Engineer: The target is a DUF2141 domain-containing protein from Sphingomonadales.

Target sequence: MIHCSARNAILLDLETDTEFASLDVTVTNIKKDEGVIRLAICRQGDDFPDCGENAVQSADLKIDLGSARAQFEDIPAGLYAVSVFHDANANGKLDTFLGMPREGYGFSTNPPFRPRAPHFSEAQIEIDGKTEAIIKLRYLL

Starting nanobody, numbered sequentially: DVQLQESGGGLVQAGGSLRLSCAASGSIRDFLIVGWWRQAPGKEREFVARIFLGIVRNLADSVKGRFTISIDSAENTLALQMNRLKPEDTAVYYCFAFSVGAYWGQGTQVTVSS

Analyst: All structures and binding effects here are computational predictions, with no experimental measurements behind them.

Engineer: Binder L53, in CDR2, rests against target Y105, F107, R116 and A117. Will L53G let the binder engage more strongly?

Analyst: No, far less strongly, by prediction. No reliable pose emerges, probably because glycine leaves that partly aromatic surface uncovered. The starting design remains the reference.

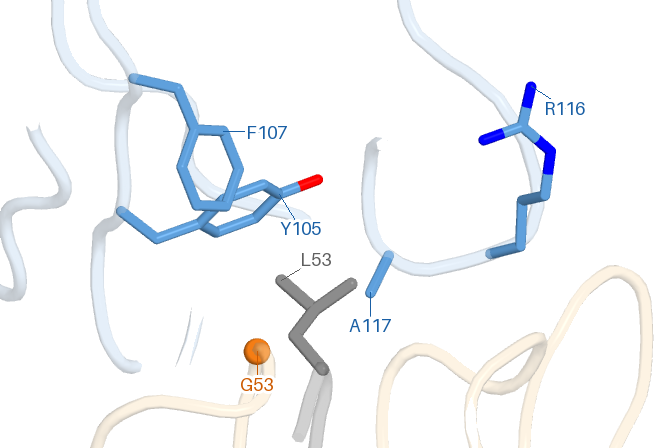
L53G near target Y105, F107, R116 and A117, with the old side chain gray, the new one orange and target residues blue. Each close-up shows one of several predicted models, with close polar atoms joined by dashes; the text follows the consensus of the predictions, so the two can differ.

Engineer: In CDR1, R29 forms a salt bridge with target D47. Is R29P likely to hurt the interaction?

Analyst: Yes, it likely does, and the binder's placement becomes uncertain. Proline cannot pair with aspartate and may also distort the loop.

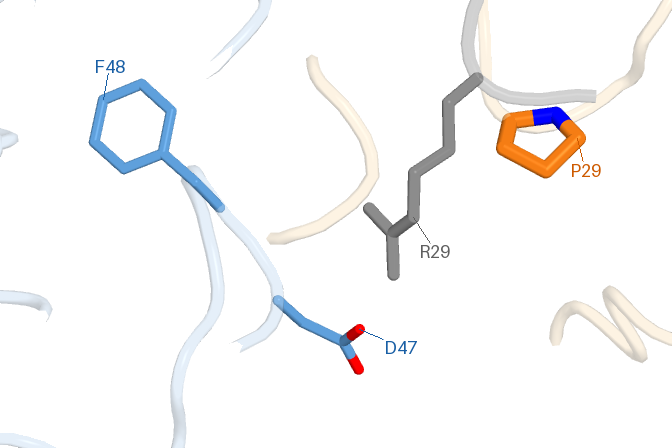
R29P beside target D47 and F48.

Engineer: F31, also in CDR1, only grazes target P115, R116 and A117. Is F31G beneficial, detrimental or neutral?

Analyst: Strongly detrimental in the prediction, with no dependable pose. Such light contacts don't explain that; the ring may support the loop's shape.

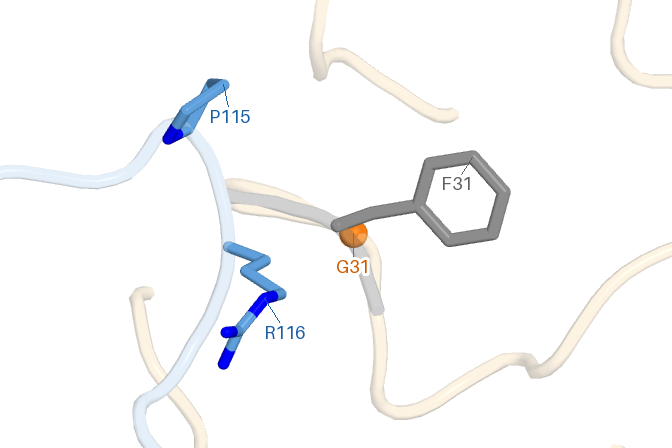
F31G beside target P115 and R116.

Engineer: I55 in CDR2 lies against target P49, D50 and F85. Does binding get worse or better with I55L?

Analyst: Better, most likely. Leucine keeps those contacts and adds target S83 and F107. Branching farther from the backbone seems to suit this largely nonpolar patch. This design becomes the reference.

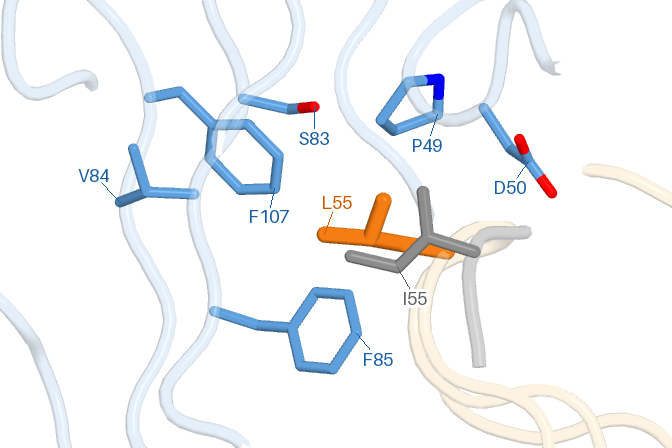
I55L among target P49, D50, S83, V84, F85 and F107.

Engineer: Here CDR2's R50 touches target L94 and P101, hydrogen-bonds to the G99 backbone and forms a salt bridge with E103. Is the binder worse than the reference after R50Y?

Analyst: No, it should bind about the same. Tyrosine keeps only P101. Binder I33 shifts from target M100 to P101, while binder V56 and N58 pick up target E103, perhaps compensating. The reference keeps arginine.

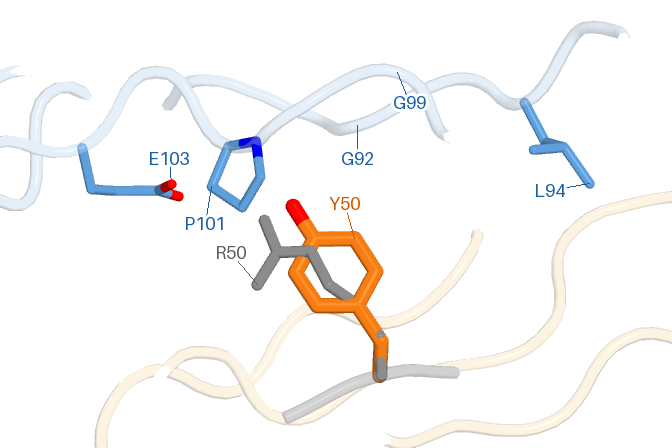
R50Y near target G92, L94, G99, P101 and E103.

Engineer: With L55 in place, binder L53 contacts target Y105, F107 and R116. Does L53G cost us anything in this background?

Analyst: Yes, a large predicted loss. Glycine just skims target P49, A117 and P118, and binder L32 loses its hold on target M100, P115 and L140. L53 appears to seat the neighbouring loop too.

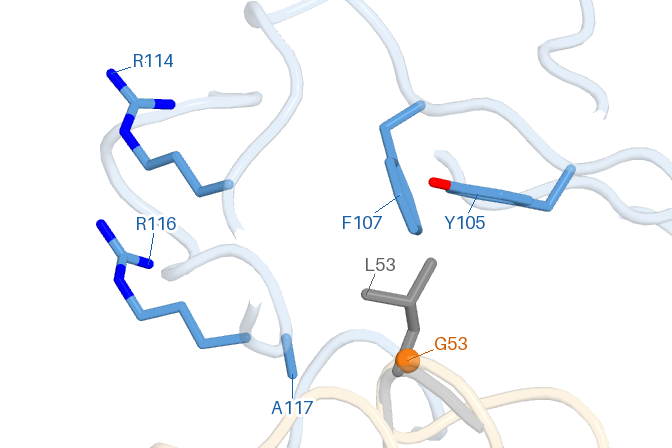
L53G near target Y105, F107, R114, R116 and A117.

Engineer: N58 in CDR2 brushes target G92, K93 and L94. Will N58R let the binder engage more strongly?

Analyst: Yes, more strongly, as modelled. Arginine brushes the same residues just as lightly, so the contacts don't explain the gain. I55L/N58R is now the reference.

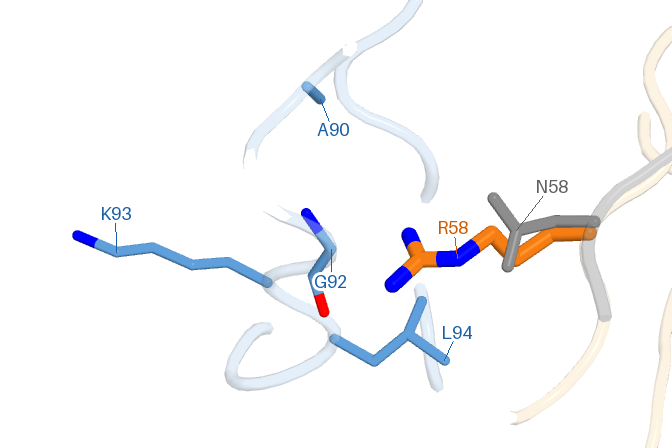
N58R near target A90, G92, K93 and L94.

Engineer: CDR2's V56 sits against target F85 and E103. Is V56Y likely to hurt?

Analyst: Yes, likely a great deal. Tyrosine keeps F85 but loses E103. Binder R29 also loses hydrogen bonds to the target's F48 and A117 backbones, and binder L55 leaves target S83. The ring may be too bulky here.

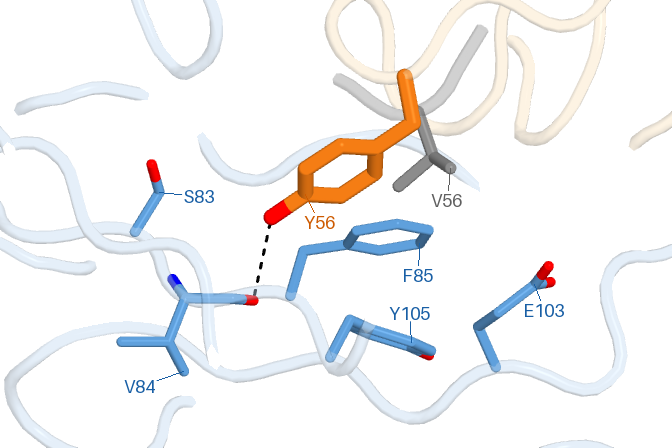
V56Y among target S83, V84, F85, E103 and Y105.

Engineer: L32 in CDR1 nestles against target F113, P115 and L140, with a backbone-to-backbone hydrogen bond to P115. Which label fits L32R: beneficial, detrimental or neutral?

Analyst: Detrimental, by a wide computed margin, and no convincing pose remains. This hydrophobic patch probably accommodates a long, charged side chain poorly.

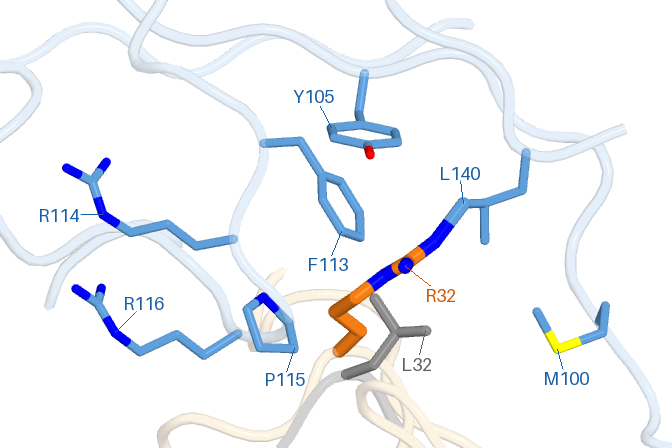
L32R near target M100, Y105, F113, P115 and L140.

Engineer: F52 in CDR2 spans target P101, Y105 and L140. Is binding worse or better with F52L?

Analyst: Worse, most likely. Leucine reaches only P101. It is still hydrophobic, but apparently lacks the breadth that lets the ring bridge the patch.

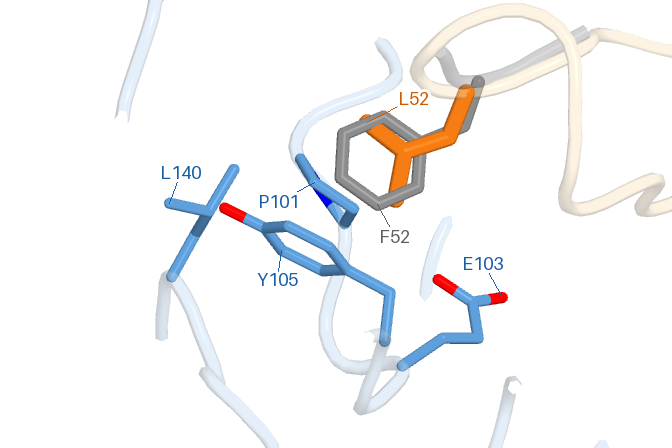
F52L near target P101, E103, Y105 and L140.

Engineer: Back to binder V56, against target F85 and E103. Does V56I make a worse binder than the reference?

Analyst: No, predicted binding is about the same, so valine stays. Isoleucine keeps both contacts. Binder R29 and L55 lose the same contacts as with V56Y, so those losses alone don't explain tyrosine's penalty. A compact aliphatic shape seems to matter more.

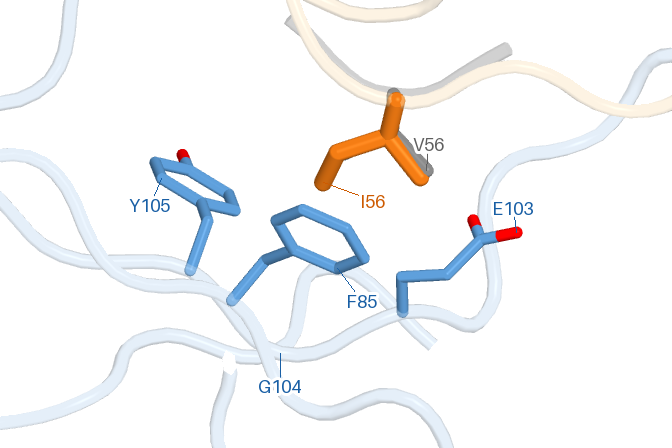
V56I near target F85, E103, G104 and Y105.

Engineer: I33 in CDR1 leans on target M100. Does I33N cost us any binding?

Analyst: Yes, some is expected to be lost. Asparagine gives up M100 and hydrogen-bonds to the target's L98 backbone. Binder F52 picks up M100, but these gains apparently cannot replace isoleucine's nonpolar fit.

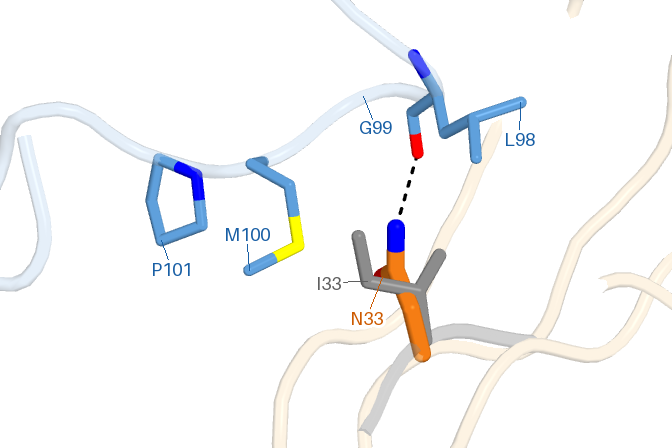
I33N beside target L98, G99, M100 and P101.

Engineer: Will I33E, replacing that same contact with target M100, let the binder engage more strongly?

Analyst: No, less strongly in the prediction. Glutamate lies against target G99 instead, and binder F96 in CDR3 loses target L98. A carboxylate probably suits this nonpolar stretch poorly.

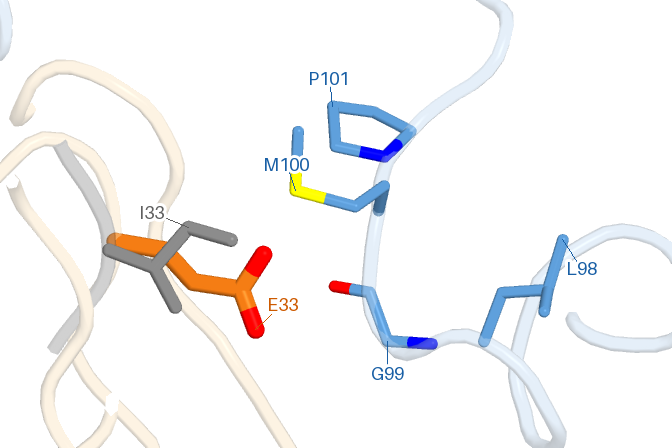
I33E beside target L98, G99, M100 and P101.

Engineer: Binder L55 covers target P49, D50, S83, F85 and F107. Is L55R likely to hurt the interaction?

Analyst: Yes, it likely hurts. Arginine keeps P49, D50 and F85 but loses S83 and F107, and no salt bridge with D50 appears. The site seems to prefer hydrophobic filling to charge.

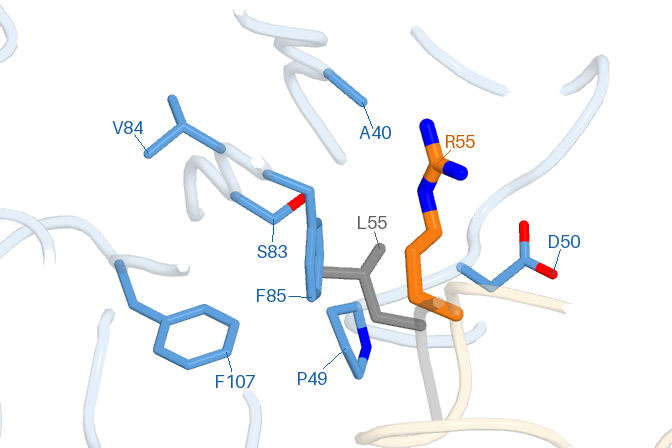
L55R among target P49, D50, S83, F85 and F107.

Engineer: Binder R58 lightly touches target G92, K93 and L94. Is R58G beneficial, detrimental or neutral?

Analyst: Neutral, by prediction, although glycine makes no lasting target contact. The earlier gain may therefore owe more to removing asparagine than to adding arginine. The reference keeps R58.

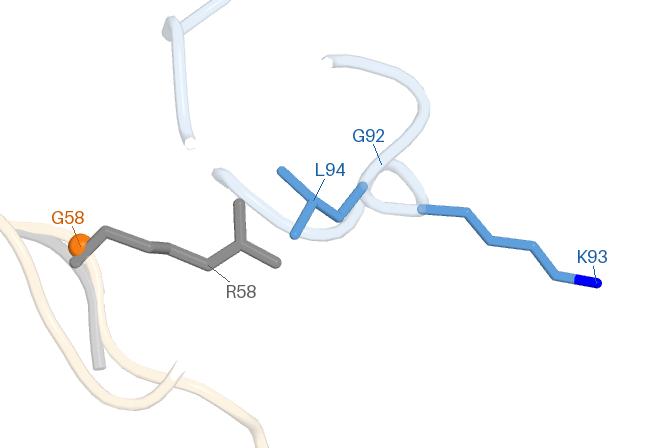
R58G near target G92, K93 and L94.

Engineer: Returning to binder I33 against target M100, does binding get worse or better with I33L?

Analyst: Worse, most likely. Leucine only skims target G99, M100 and P101. Like asparagine and glutamate, it lacks firm contact with M100, suggesting that isoleucine's shape matters as well as its hydrophobicity.

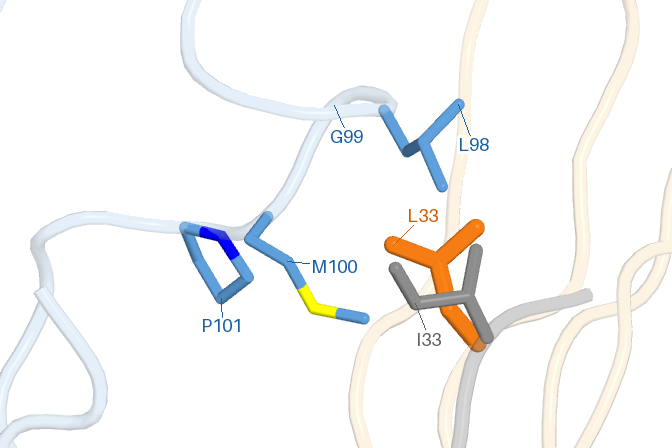
I33L beside target L98, G99, M100 and P101.

Engineer: Take binder L55 again, against target P49, D50, S83, F85 and F107. Is the binder worse than the reference after L55M?

Analyst: No, it should bind about the same. Methionine trades target S83 for Y105 and keeps the rest. Like leucine, and unlike isoleucine or arginine, it reaches F107, which may be what counts. Leucine stays.

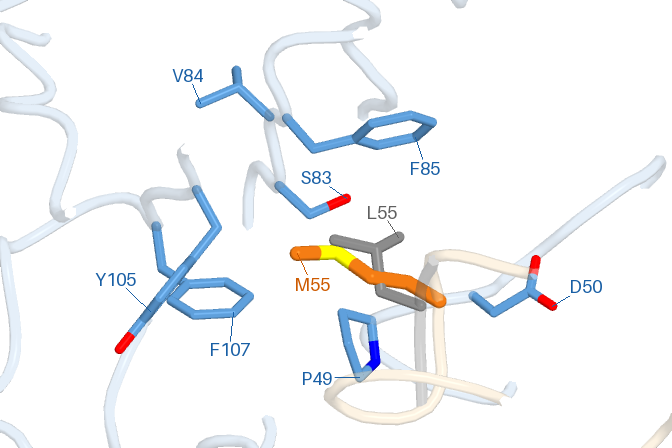
L55M among target P49, D50, S83, F85, Y105 and F107.

Engineer: Which design is best overall?

Analyst: I55L/N58R, predicted to bind far better than the start, with moderate confidence in its modelled interface.

Final sequence: DVQLQESGGGLVQAGGSLRLSCAASGSIRDFLIVGWWRQAPGKEREFVARIFLGLVRRLADSVKGRFTISIDSAENTLALQMNRLKPEDTAVYYCFAFSVGAYWGQGTQVTVSS

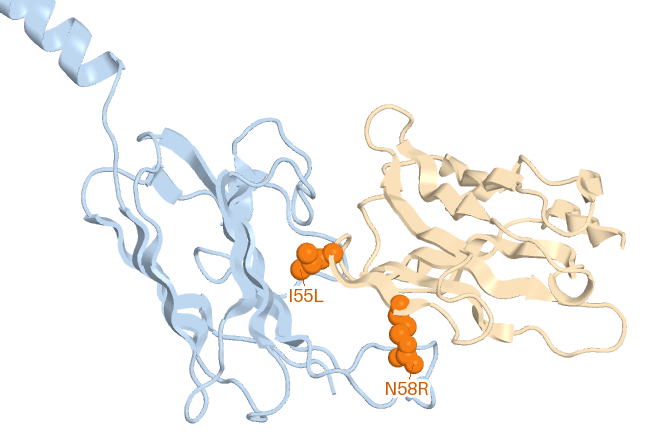
The final complex, with the target pale blue, the binder pale orange and the side chains that differ from the start as orange spheres.

Engineer: What does this target want from a binder?

Analyst: The predictions favor closely fitted hydrophobic side chains in CDR1 and CDR2. In CDR1, that means leucine at 32 against target F113, P115 and L140, isoleucine at 33 against M100, and phenylalanine at 31, possibly as loop support. In CDR2, they favor phenylalanine at 52 across target P101, Y105 and L140, leucine at 53 against Y105 and F107, leucine or methionine at 55 reaching F85 and F107, and valine or isoleucine at 56.

Among charged contacts, they favor keeping binder R29 paired with target D47; binder R57 pairs with target D50, but no substitution tests it. Position 50 tolerates tyrosine, and 58 accepts arginine or glycine. The predictions argue against glycine at 31 or 53, proline at 29, charge at 32, 33 or 55, asparagine at 33, leucine at 33 or 52, and tyrosine at 56.